Designing a minibinder against a Haloferacaceae cupin domain-containing protein

The target is a cupin domain-containing protein from Haloferacaceae: MFGETAREGRTQGRTVMPEISSLGELESEPHAEVFETPRPRTVRLALDADERVPPHTHPGQDIVLHLVEGRVELTLDDETFELRPGELARFGGDCEISPRAVEPSTAVVVFAPADDD

The starting binder is: MSLLERLAEYFLKKKKESGGSLDIYQAYDIVYKFFKDNLSEDEQKELKKQFRNYLSKQGIEPESDTELLYEIAMKFRENAKDEDFYKEVLNN

Co-folded model of the target and the binder:
């Protein structure tokens, strides 16, 4: 149960202040930080048909990509995987990552620090 | 100072201000803001054309201006201090 947001000395009542964001209200494109709070880093990615983000890495991060709408071909190093709405992919940021939108697509990308090696 | 050199100076300054390490999204935001805030429409077109020519010689054909700006950002992430990179772009 999430409810502990501060270390206060009260025995009753903990302040719970979630940050709530609507993907449809985010104005920045092609990507937007979903929350003002930097962790967990959460990015909405919006690509038009045939657009891609070039191959890149996110060192030290584990990544979850959730396809909300559209269709994405996700290339991880030399392998390509198709994602459809509602599907999630989890992968490491040490590989080269390149999503390409087959049609206009919206994804949410969440980053978590990977365990150090 | 060429448009390319102005972008390079701007990018290096912003990279330093951010602590020196940038991911693709942060790099894109720097490039996008430079274009939007520092260039006239004609200057934007000229610099985009210069980069498209440079990328085309490497077999890279961005599908849109958005993809173009991602490609530019990636090149600066990799080559932010590389004068040979700047010369190659300028000669296109």
């Amino acid at each position: 149960m999430f409810g502990e947001t501060a270390r206060e000395g009260r025995t009753q009542g903990r302040t719970v202040m979630p940050e709530i964001s609507s993907l449809g209200e985010l104005e920045s494109e092609p990507h937007a930080e979903v929350f003002e709070t930097p962790r967990p880093r959460t990015v909405r990615l919006a690509l038009d048909a045939d657009e891609r983000v070039p191959p890149h890495t996110h060192p030290g991060q584990d990544i979850v990509l959730h396809l909300v709408e559209g269709r994405v071909e996700l290339t991880l190093d030399d392998e390509t995987f198709e994602l459809r709405p509602g599907e999630l992919a989890r992968f490491g940021g040490d590989c080269e990552i390149s999503p390409r939108a087959v049609e206009p697509s919206t994804a949410v990308v969440v980053f978590a620090p990977a365990d150090d090696d | 100072m060429s448009l390319l050199e102005r972008l390079a100076e701007y990018f290096l300054k912003k990279k330093k201000e951010s602590g020196g390490s940038l991911d693709i999204y942060q790099a894109y935001d720097i490039v996008y803001k430079f274009f939007k805030d520092n260039l006239s429409e004609d200057e934007q077109k000229e610099l985009k054309k210069q980069f498209r020519n440079y990328l085309s010689k490497q077999g890279i054909e961005p599908e849109s201006d958005t993809e173009l700006l991602y490609e530019i950002a990636m090149k600066f992430r990799e080559n932010a201090k590389d004068e040979d990179f700047y010369k190659e772009v300028l000669n296109n």

All structures and binding effects here are computed predictions rather than measurements.

Problem: Binder Glu71 forms a salt bridge with target Arg52 and rests on Pro54, while binder Lys48 has no steady target contact. What does p.Lys48Leu/p.Glu71Tyr do?

Solution: It is predicted to improve binding and becomes the parent, the design on which further variants are built. Tyr71 gives up the salt bridge but stays on target Pro54, and binder Arg77 gains a hydrogen bond to target Thr57's backbone. An aromatic ring plausibly suits proline, though Leu48, still without contacts, may contribute.

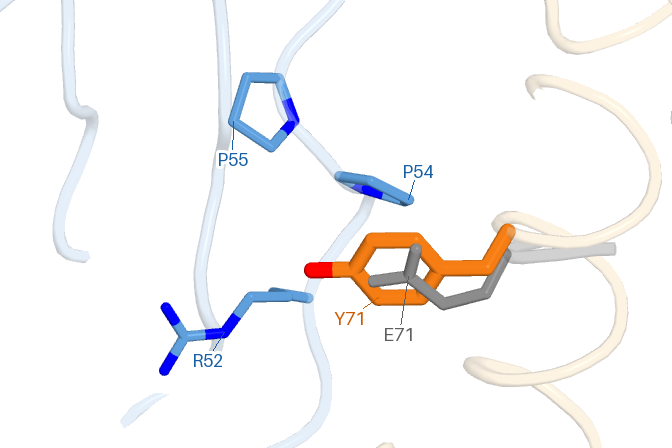
Binder p.Glu71Tyr near target Arg52, Pro54 and Pro55, with the old side chain gray, the new orange and target residues blue. These views use one predicted model apiece and draw its polar contacts as dashes; the text goes by what most predictions agree on, which may be fewer bonds.

Problem: Binder Glu67 lies against target Arg52 and hydrogen-bonds to its backbone; binder Asn38 makes no lasting contact. How does p.Asn38Phe/p.Glu67Gly fare?

Solution: The modelled interaction gets weaker, so the parent stays. Gly67 only grazes Arg52, and Phe38 gains no partner. Either substitution could be responsible.

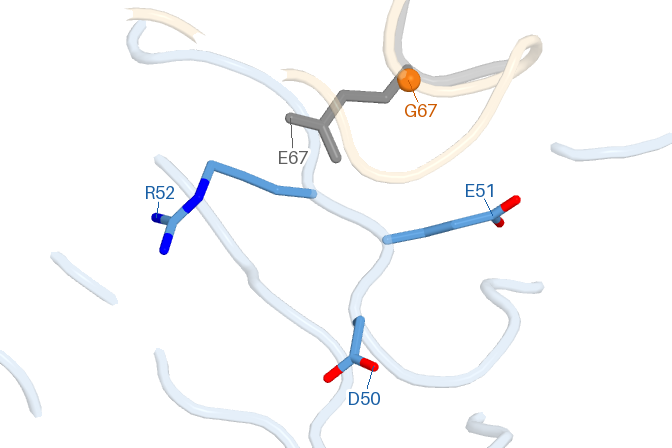
Binder p.Glu67Gly near target Asp50, Glu51 and Arg52.

Problem: Binder Ser64 hydrogen-bonds to target Glu51, Met74 covers target Pro54, and Arg77 bonds to target Thr57. What follows from p.Ser64Thr/p.Met74Ala/p.Arg77Met?

Solution: This variant is predicted to strengthen binding and becomes the parent. Thr64 keeps the hydrogen bond, Ala74 just brushes Pro54, and Met77 lets go of the target. Threonine may steady the loop, but the contacts do not explain the gain.

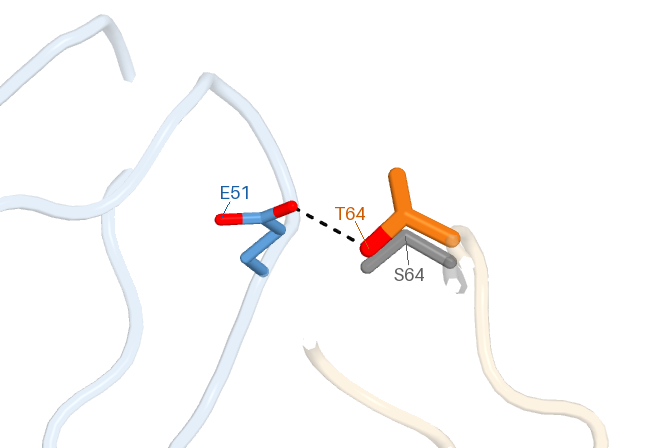
Binder p.Ser64Thr beside target Glu51.

Problem: Binder Gln26 skims target Arg41, Glu63 sits against the like-charged target Asp50, and Thr66 touches target Pro30 and Glu51. What about p.Gln26Lys/p.Glu63Arg/p.Thr66Tyr?

Solution: It is predicted to impair binding greatly and is dropped. Arg63 makes a salt bridge with Asp50, but Lys26 brings positive charge to Arg41, and Tyr66 loses Glu51. The new repulsion or the bulkier residue 66 may outweigh the bridge.

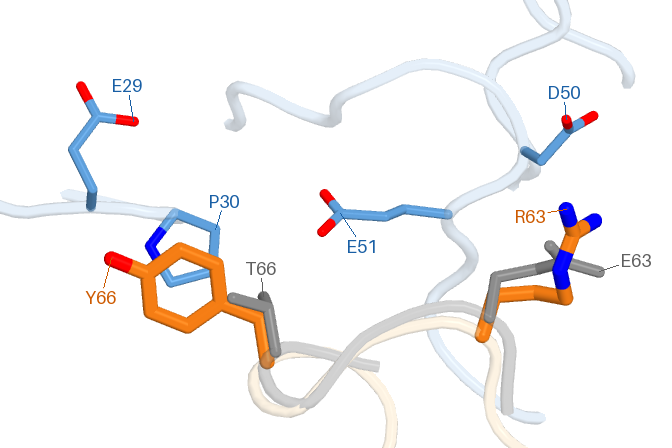
Binder p.Thr66Tyr and p.Glu63Arg near target Pro30, Asp50 and Glu51.

Problem: Binder Tyr25 contacts target His31, Val43 and His58; Tyr28 lies on target Pro30 and His31; Glu67 now forms a salt bridge with target Arg52. What happens with p.Tyr25Arg/p.Tyr28Leu/p.Glu67Pro?

Solution: The variant is far less likely to bind, by the model, which cannot place it reliably. Two aromatic rings disappear and proline enters a helix, any of which could be costly. The parent stands.

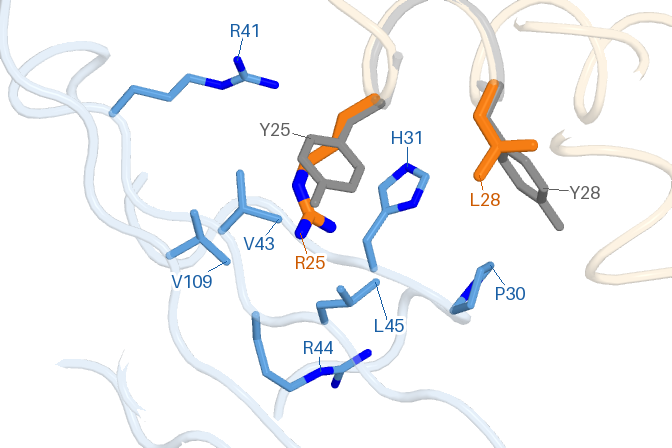
Binder p.Tyr25Arg and p.Tyr28Leu overlaid on the parent's pose, near target Pro30, His31 and Val43.

Problem: Neither Met1 nor Leu69 of the binder touches the target steadily. What is the effect of p.Met1Pro/p.Leu69Lys?

Solution: The modelled interaction gets much weaker, and both substitutions are discarded. Neither new residue reaches the target, yet the interface shifts: binder Asp29 loses its hydrogen bond to target His31, and binder Ile24 leaves target Val53. Perhaps Leu69 supports the binder's fold in a way that a charged lysine cannot.

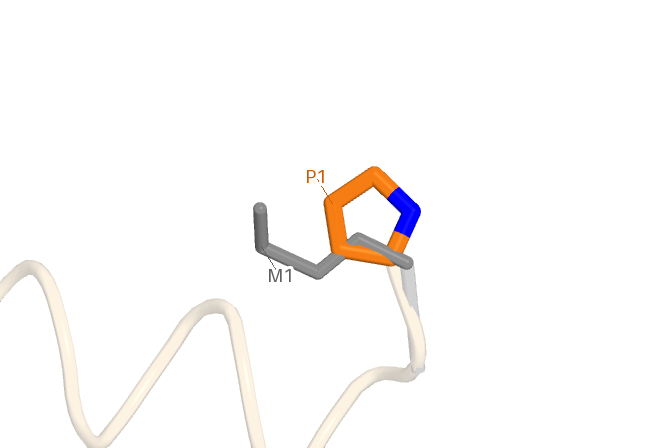
Binder p.Met1Pro, with the parent overlaid on the variant's pose and no target residue close enough to draw.

Problem: Binder Tyr70 touches target Pro30, His31, Val53 and Pro54, hydrogen-bonding to His31. Binder Tyr28 shares Pro30 and His31, and Thr64 bonds to target Glu51. How does p.Tyr28Leu/p.Thr64Lys/p.Tyr70Ser compare?

Solution: It is predicted to weaken binding sharply and is set aside. Leu28 keeps both partners and Lys64 trades Glu51 for a salt bridge with target Asp48, but Ser70 reaches only Pro54. Losing the large ring at 70 is a likely cause, though not an isolated one.

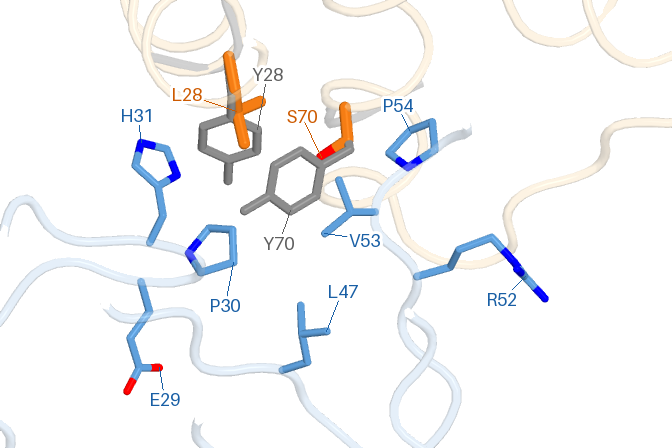
Binder p.Tyr70Ser and p.Tyr28Leu near target Pro30, His31, Val53 and Pro54.

Problem: Binder Tyr25 makes a backbone hydrogen bond with target His31 and also meets Val43 and His58; binder Lys33 has no regular target partner. What comes of p.Tyr25Phe/p.Lys33Glu?

Solution: Predicted binding is essentially unchanged, and the parent is retained. Phe25 preserves those contacts and adds target Phe111, while Glu33 stays uninvolved. The tyrosine hydroxyl appears dispensable.

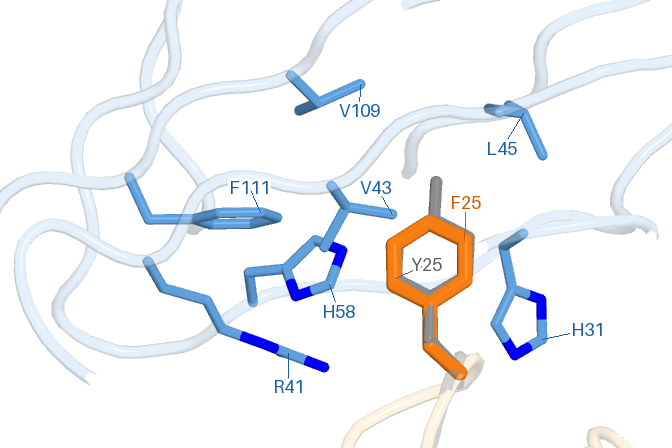
Binder p.Tyr25Phe among target His31, Val43, His58 and Phe111.

Problem: Binder Glu63 neighbors target Asp50, Tyr70 bonds to target His31 amid its packing contacts, and Ala74 brushes target Pro54. Where does p.Glu63Arg/p.Tyr70Ile/p.Ala74Glu lead?

Solution: It is predicted to impair binding severely and is not kept. Arg63 pairs with Asp50 but approaches the positive target Arg52, and Glu74 sets a charge against Pro54. Ile70 retains the nonpolar partners but loses His31, again suggesting that this position needs tyrosine's reach and hydroxyl.

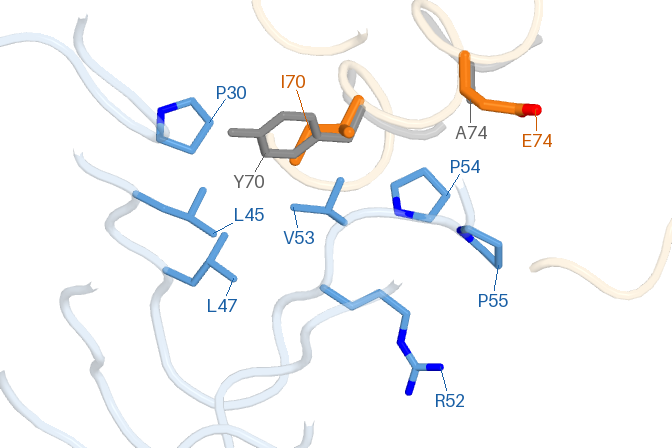
Binder p.Tyr70Ile and p.Ala74Glu near target Pro30, Val53 and Pro54.

Problem: Binder Asp23 forms a salt bridge with target Arg41 and touches His58. Binder Tyr28 covers target Pro30 and His31, and Tyr71 covers Pro54. What does p.Asp23Leu/p.Tyr28Asp/p.Tyr71His do?

Solution: The model finds it much less likely to bind and gives no trustworthy pose, so the parent remains. Leucine cannot form the salt bridge, and aspartate offers little packing surface; both may matter.

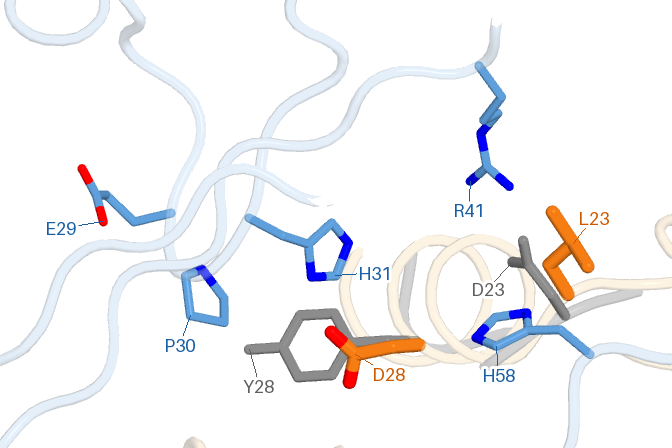
Binder p.Asp23Leu and p.Tyr28Asp overlaid on the parent's pose, near target Pro30, His31, Arg41 and His58.

Problem: Binder Asp23, Glu63 and Glu67 face target Arg41, Asp50 and Arg52, respectively. How does p.Asp23Tyr/p.Glu63Tyr/p.Glu67Asp perform?

Solution: The modelled interaction gets far weaker, with no dependable placement, and the variant is dropped. Tyrosine cannot supply the charge that Arg41 attracts, a possible cause among the three changes.

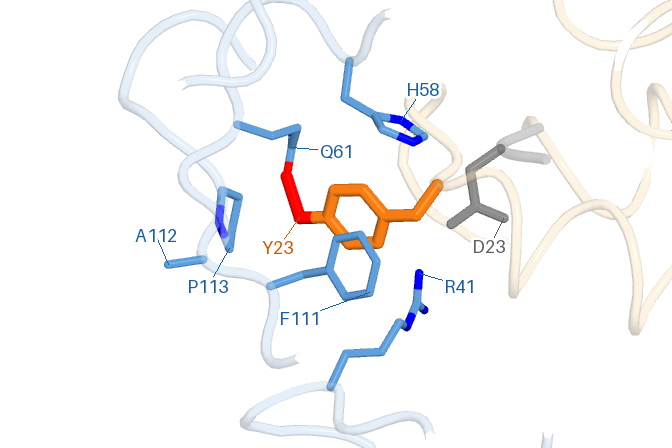
Binder p.Asp23Tyr near target Arg41, His58 and Phe111.

Problem: Binder Asp23 and Glu67 pair with target Arg41 and Arg52, while Tyr28 rests on target Pro30 and His31. What is expected of p.Asp23Glu/p.Tyr28Ile/p.Glu67Gln?

Solution: It is predicted to weaken binding greatly, leaving the pose uncertain and the parent in place. Glu23 keeps the negative charge, so either side-chain length matters there or the other substitutions do the damage.

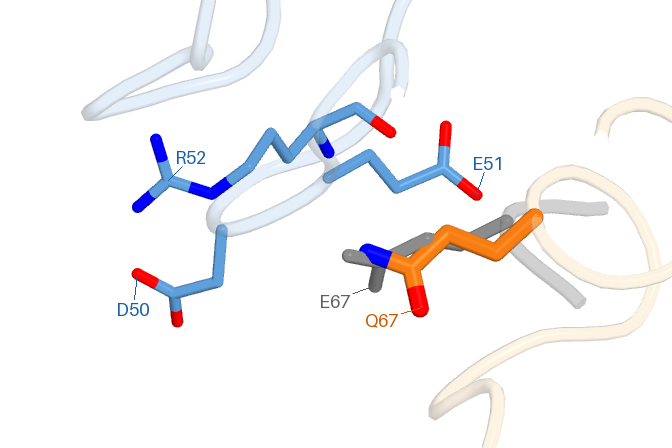
Binder p.Glu67Gln near target Asp50, Glu51 and Arg52.

Problem: Binder Tyr25 sits among target His31, Val43 and His58, and Glu67 contacts target Glu51 and Arg52. What results from p.Tyr25Phe/p.Glu67Gly?

Solution: The modelled interaction holds about level, and the parent stays. Phe25 keeps the same partners, whereas Gly67 merely skims Glu51. The salt bridge to Arg52 seems to add little in this parent.

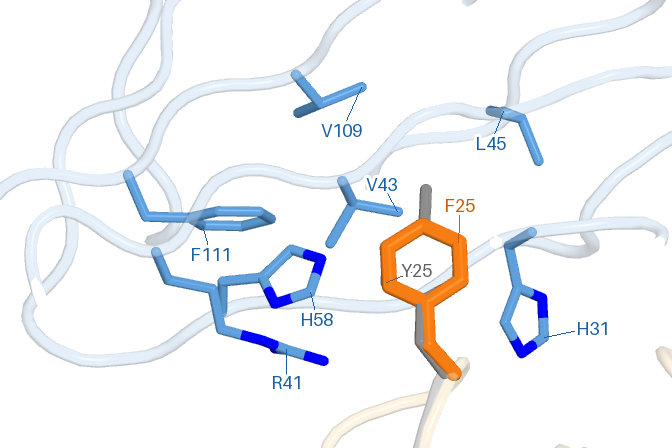
Binder p.Tyr25Phe near target His31, Val43 and His58.

Problem: Binder Asp23 pairs with target Arg41, Asp29 hydrogen-bonds to target His31, and Tyr71 lies on target Pro54. What about p.Asp23Lys/p.Asp29Ser/p.Tyr71Phe?

Solution: This variant is far less likely to bind, by the model, and is discarded with its pose unresolved. Lysine would probably repel Arg41, and serine may be too short to reach His31.

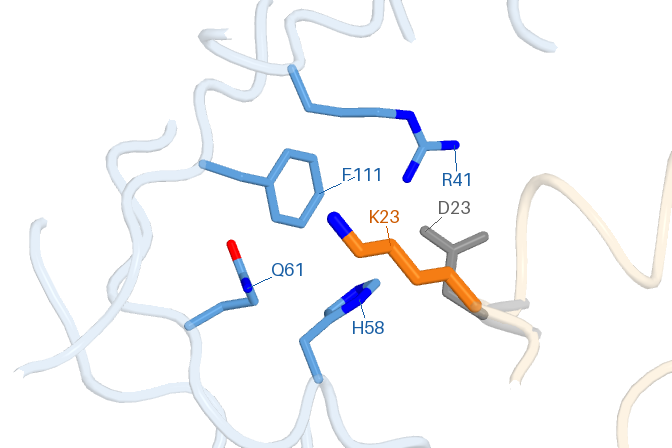
Binder p.Asp23Lys overlaid on the parent's pose, near target Arg41 and His58.

Problem: Binder Asp23 meets target Arg41 and His58, Tyr25 meets His31, Val43 and His58, and Tyr71 meets Pro54. How does p.Asp23Val/p.Tyr25Phe/p.Tyr71Phe turn out?

Solution: It is predicted to impair binding heavily and is not adopted. Val23 touches target His58 and Phe111, Phe25 moves from His58 toward Leu45, Val109 and Phe111, and Phe71 adds Arg52. Since Phe25 was tolerated before, the lost salt bridge to Arg41 is the leading suspect, though Phe71 is not excluded.

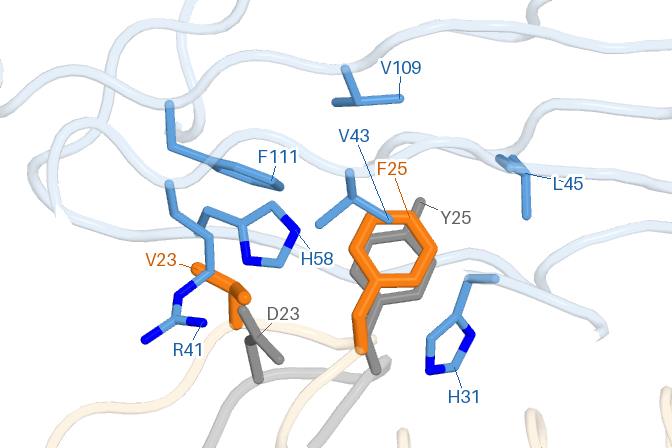
Binder p.Tyr25Phe and p.Asp23Val near target Arg41, Leu45, His58 and Phe111.

Problem: Binder Glu67 contacts target Glu51 and Arg52, and Tyr71 rests on target Pro54. What is the effect of p.Glu67Val/p.Tyr71Trp?

Solution: Predicted binding hardly moves, so the parent is kept. Val67 touches only Glu51, while Trp71 spans target Pro54 and Pro55. A larger ring apparently fits, and the Arg52 bridge again looks optional.

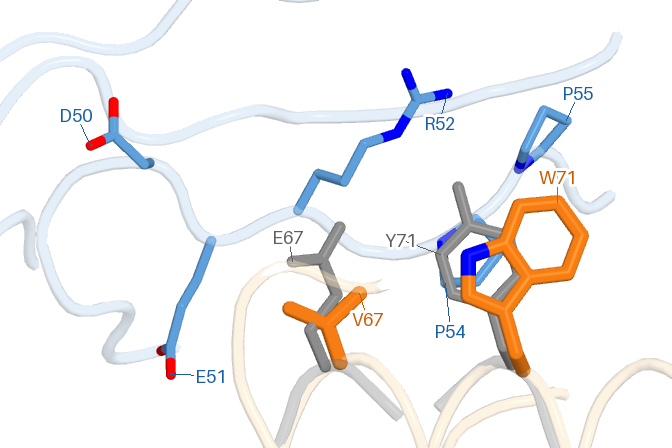
Binder p.Glu67Val and p.Tyr71Trp near target Glu51, Arg52, Pro54 and Pro55.

Problem: Binder Glu63 lies close to target Asp50, Glu67 contacts target Glu51 and Arg52, and Phe11 has no steady target contact. What happens with p.Phe11Tyr/p.Glu63Ser/p.Glu67Gly?

Solution: The modelled interaction gets stronger, and all three substitutions are carried forward. Ser63 hydrogen-bonds to Asp50, Gly67 just grazes Glu51, and Tyr11 remains off the interface. Replacing repulsion with a hydrogen bond is a plausible reason, although no variant tests Ser63 alone.

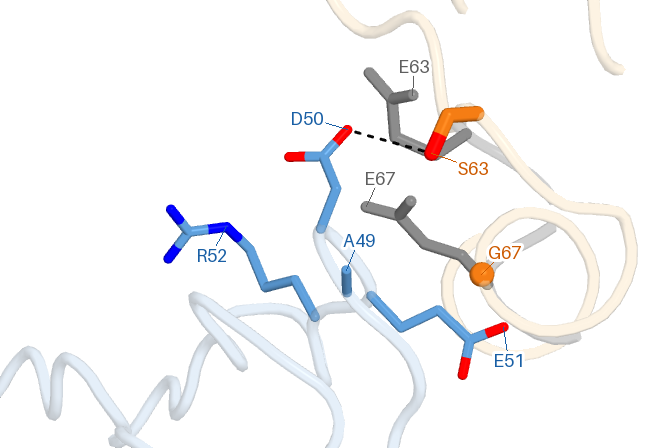
Binder p.Glu67Gly and p.Glu63Ser near target Asp50, Glu51 and Arg52.

This last variant is the best overall, with a confidently modelled interface and far stronger predicted binding than the start: MSLLERLAEYYLKKKKESGGSLDIYQAYDIVYKFFKDNLSEDEQKELLKQFRNYLSKQGIEPSTDTGLLYYIAAKFMENAKDEDFYKEVLNN

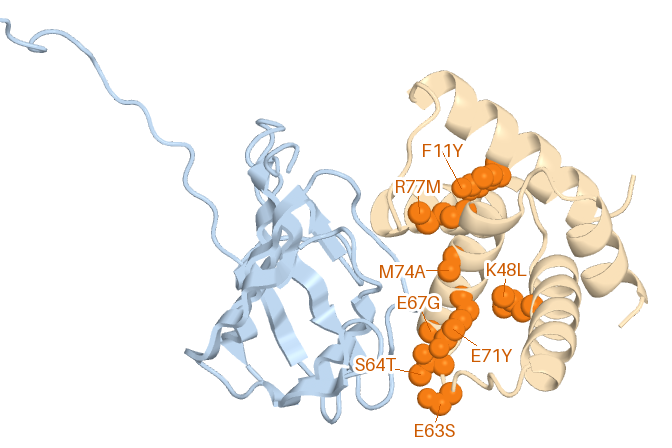
The final complex, with the target pale blue, the binder pale orange and side chains that differ from the start as orange spheres.

What does this target want? The predictions favor a binder with aspartate at 23 for target Arg41, and nonpolar Ile24 against target Val53 and His56. Around target His31 they favor tyrosine or phenylalanine at 25, Tyr28, and hydrogen bonds from Asp29 and Tyr70, whose ring also covers Pro30, Val53 and Pro54. Tyrosine or tryptophan at binder position 71 suits target Pro54. The acidic target residues Asp50 and Glu51 seem to prefer small hydroxyl side chains, binder Ser63 and Thr64, with Thr66 alongside, while position 67 can do without a salt bridge.

Since substitutions were always tested together, the warnings are inferences. The predictions argue against replacing binder Asp23, Tyr28 or Tyr70, bringing positive charge near target Arg41, placing arginine at binder position 63, and putting proline or a possibly buried charge into the helix that carries Tyr70.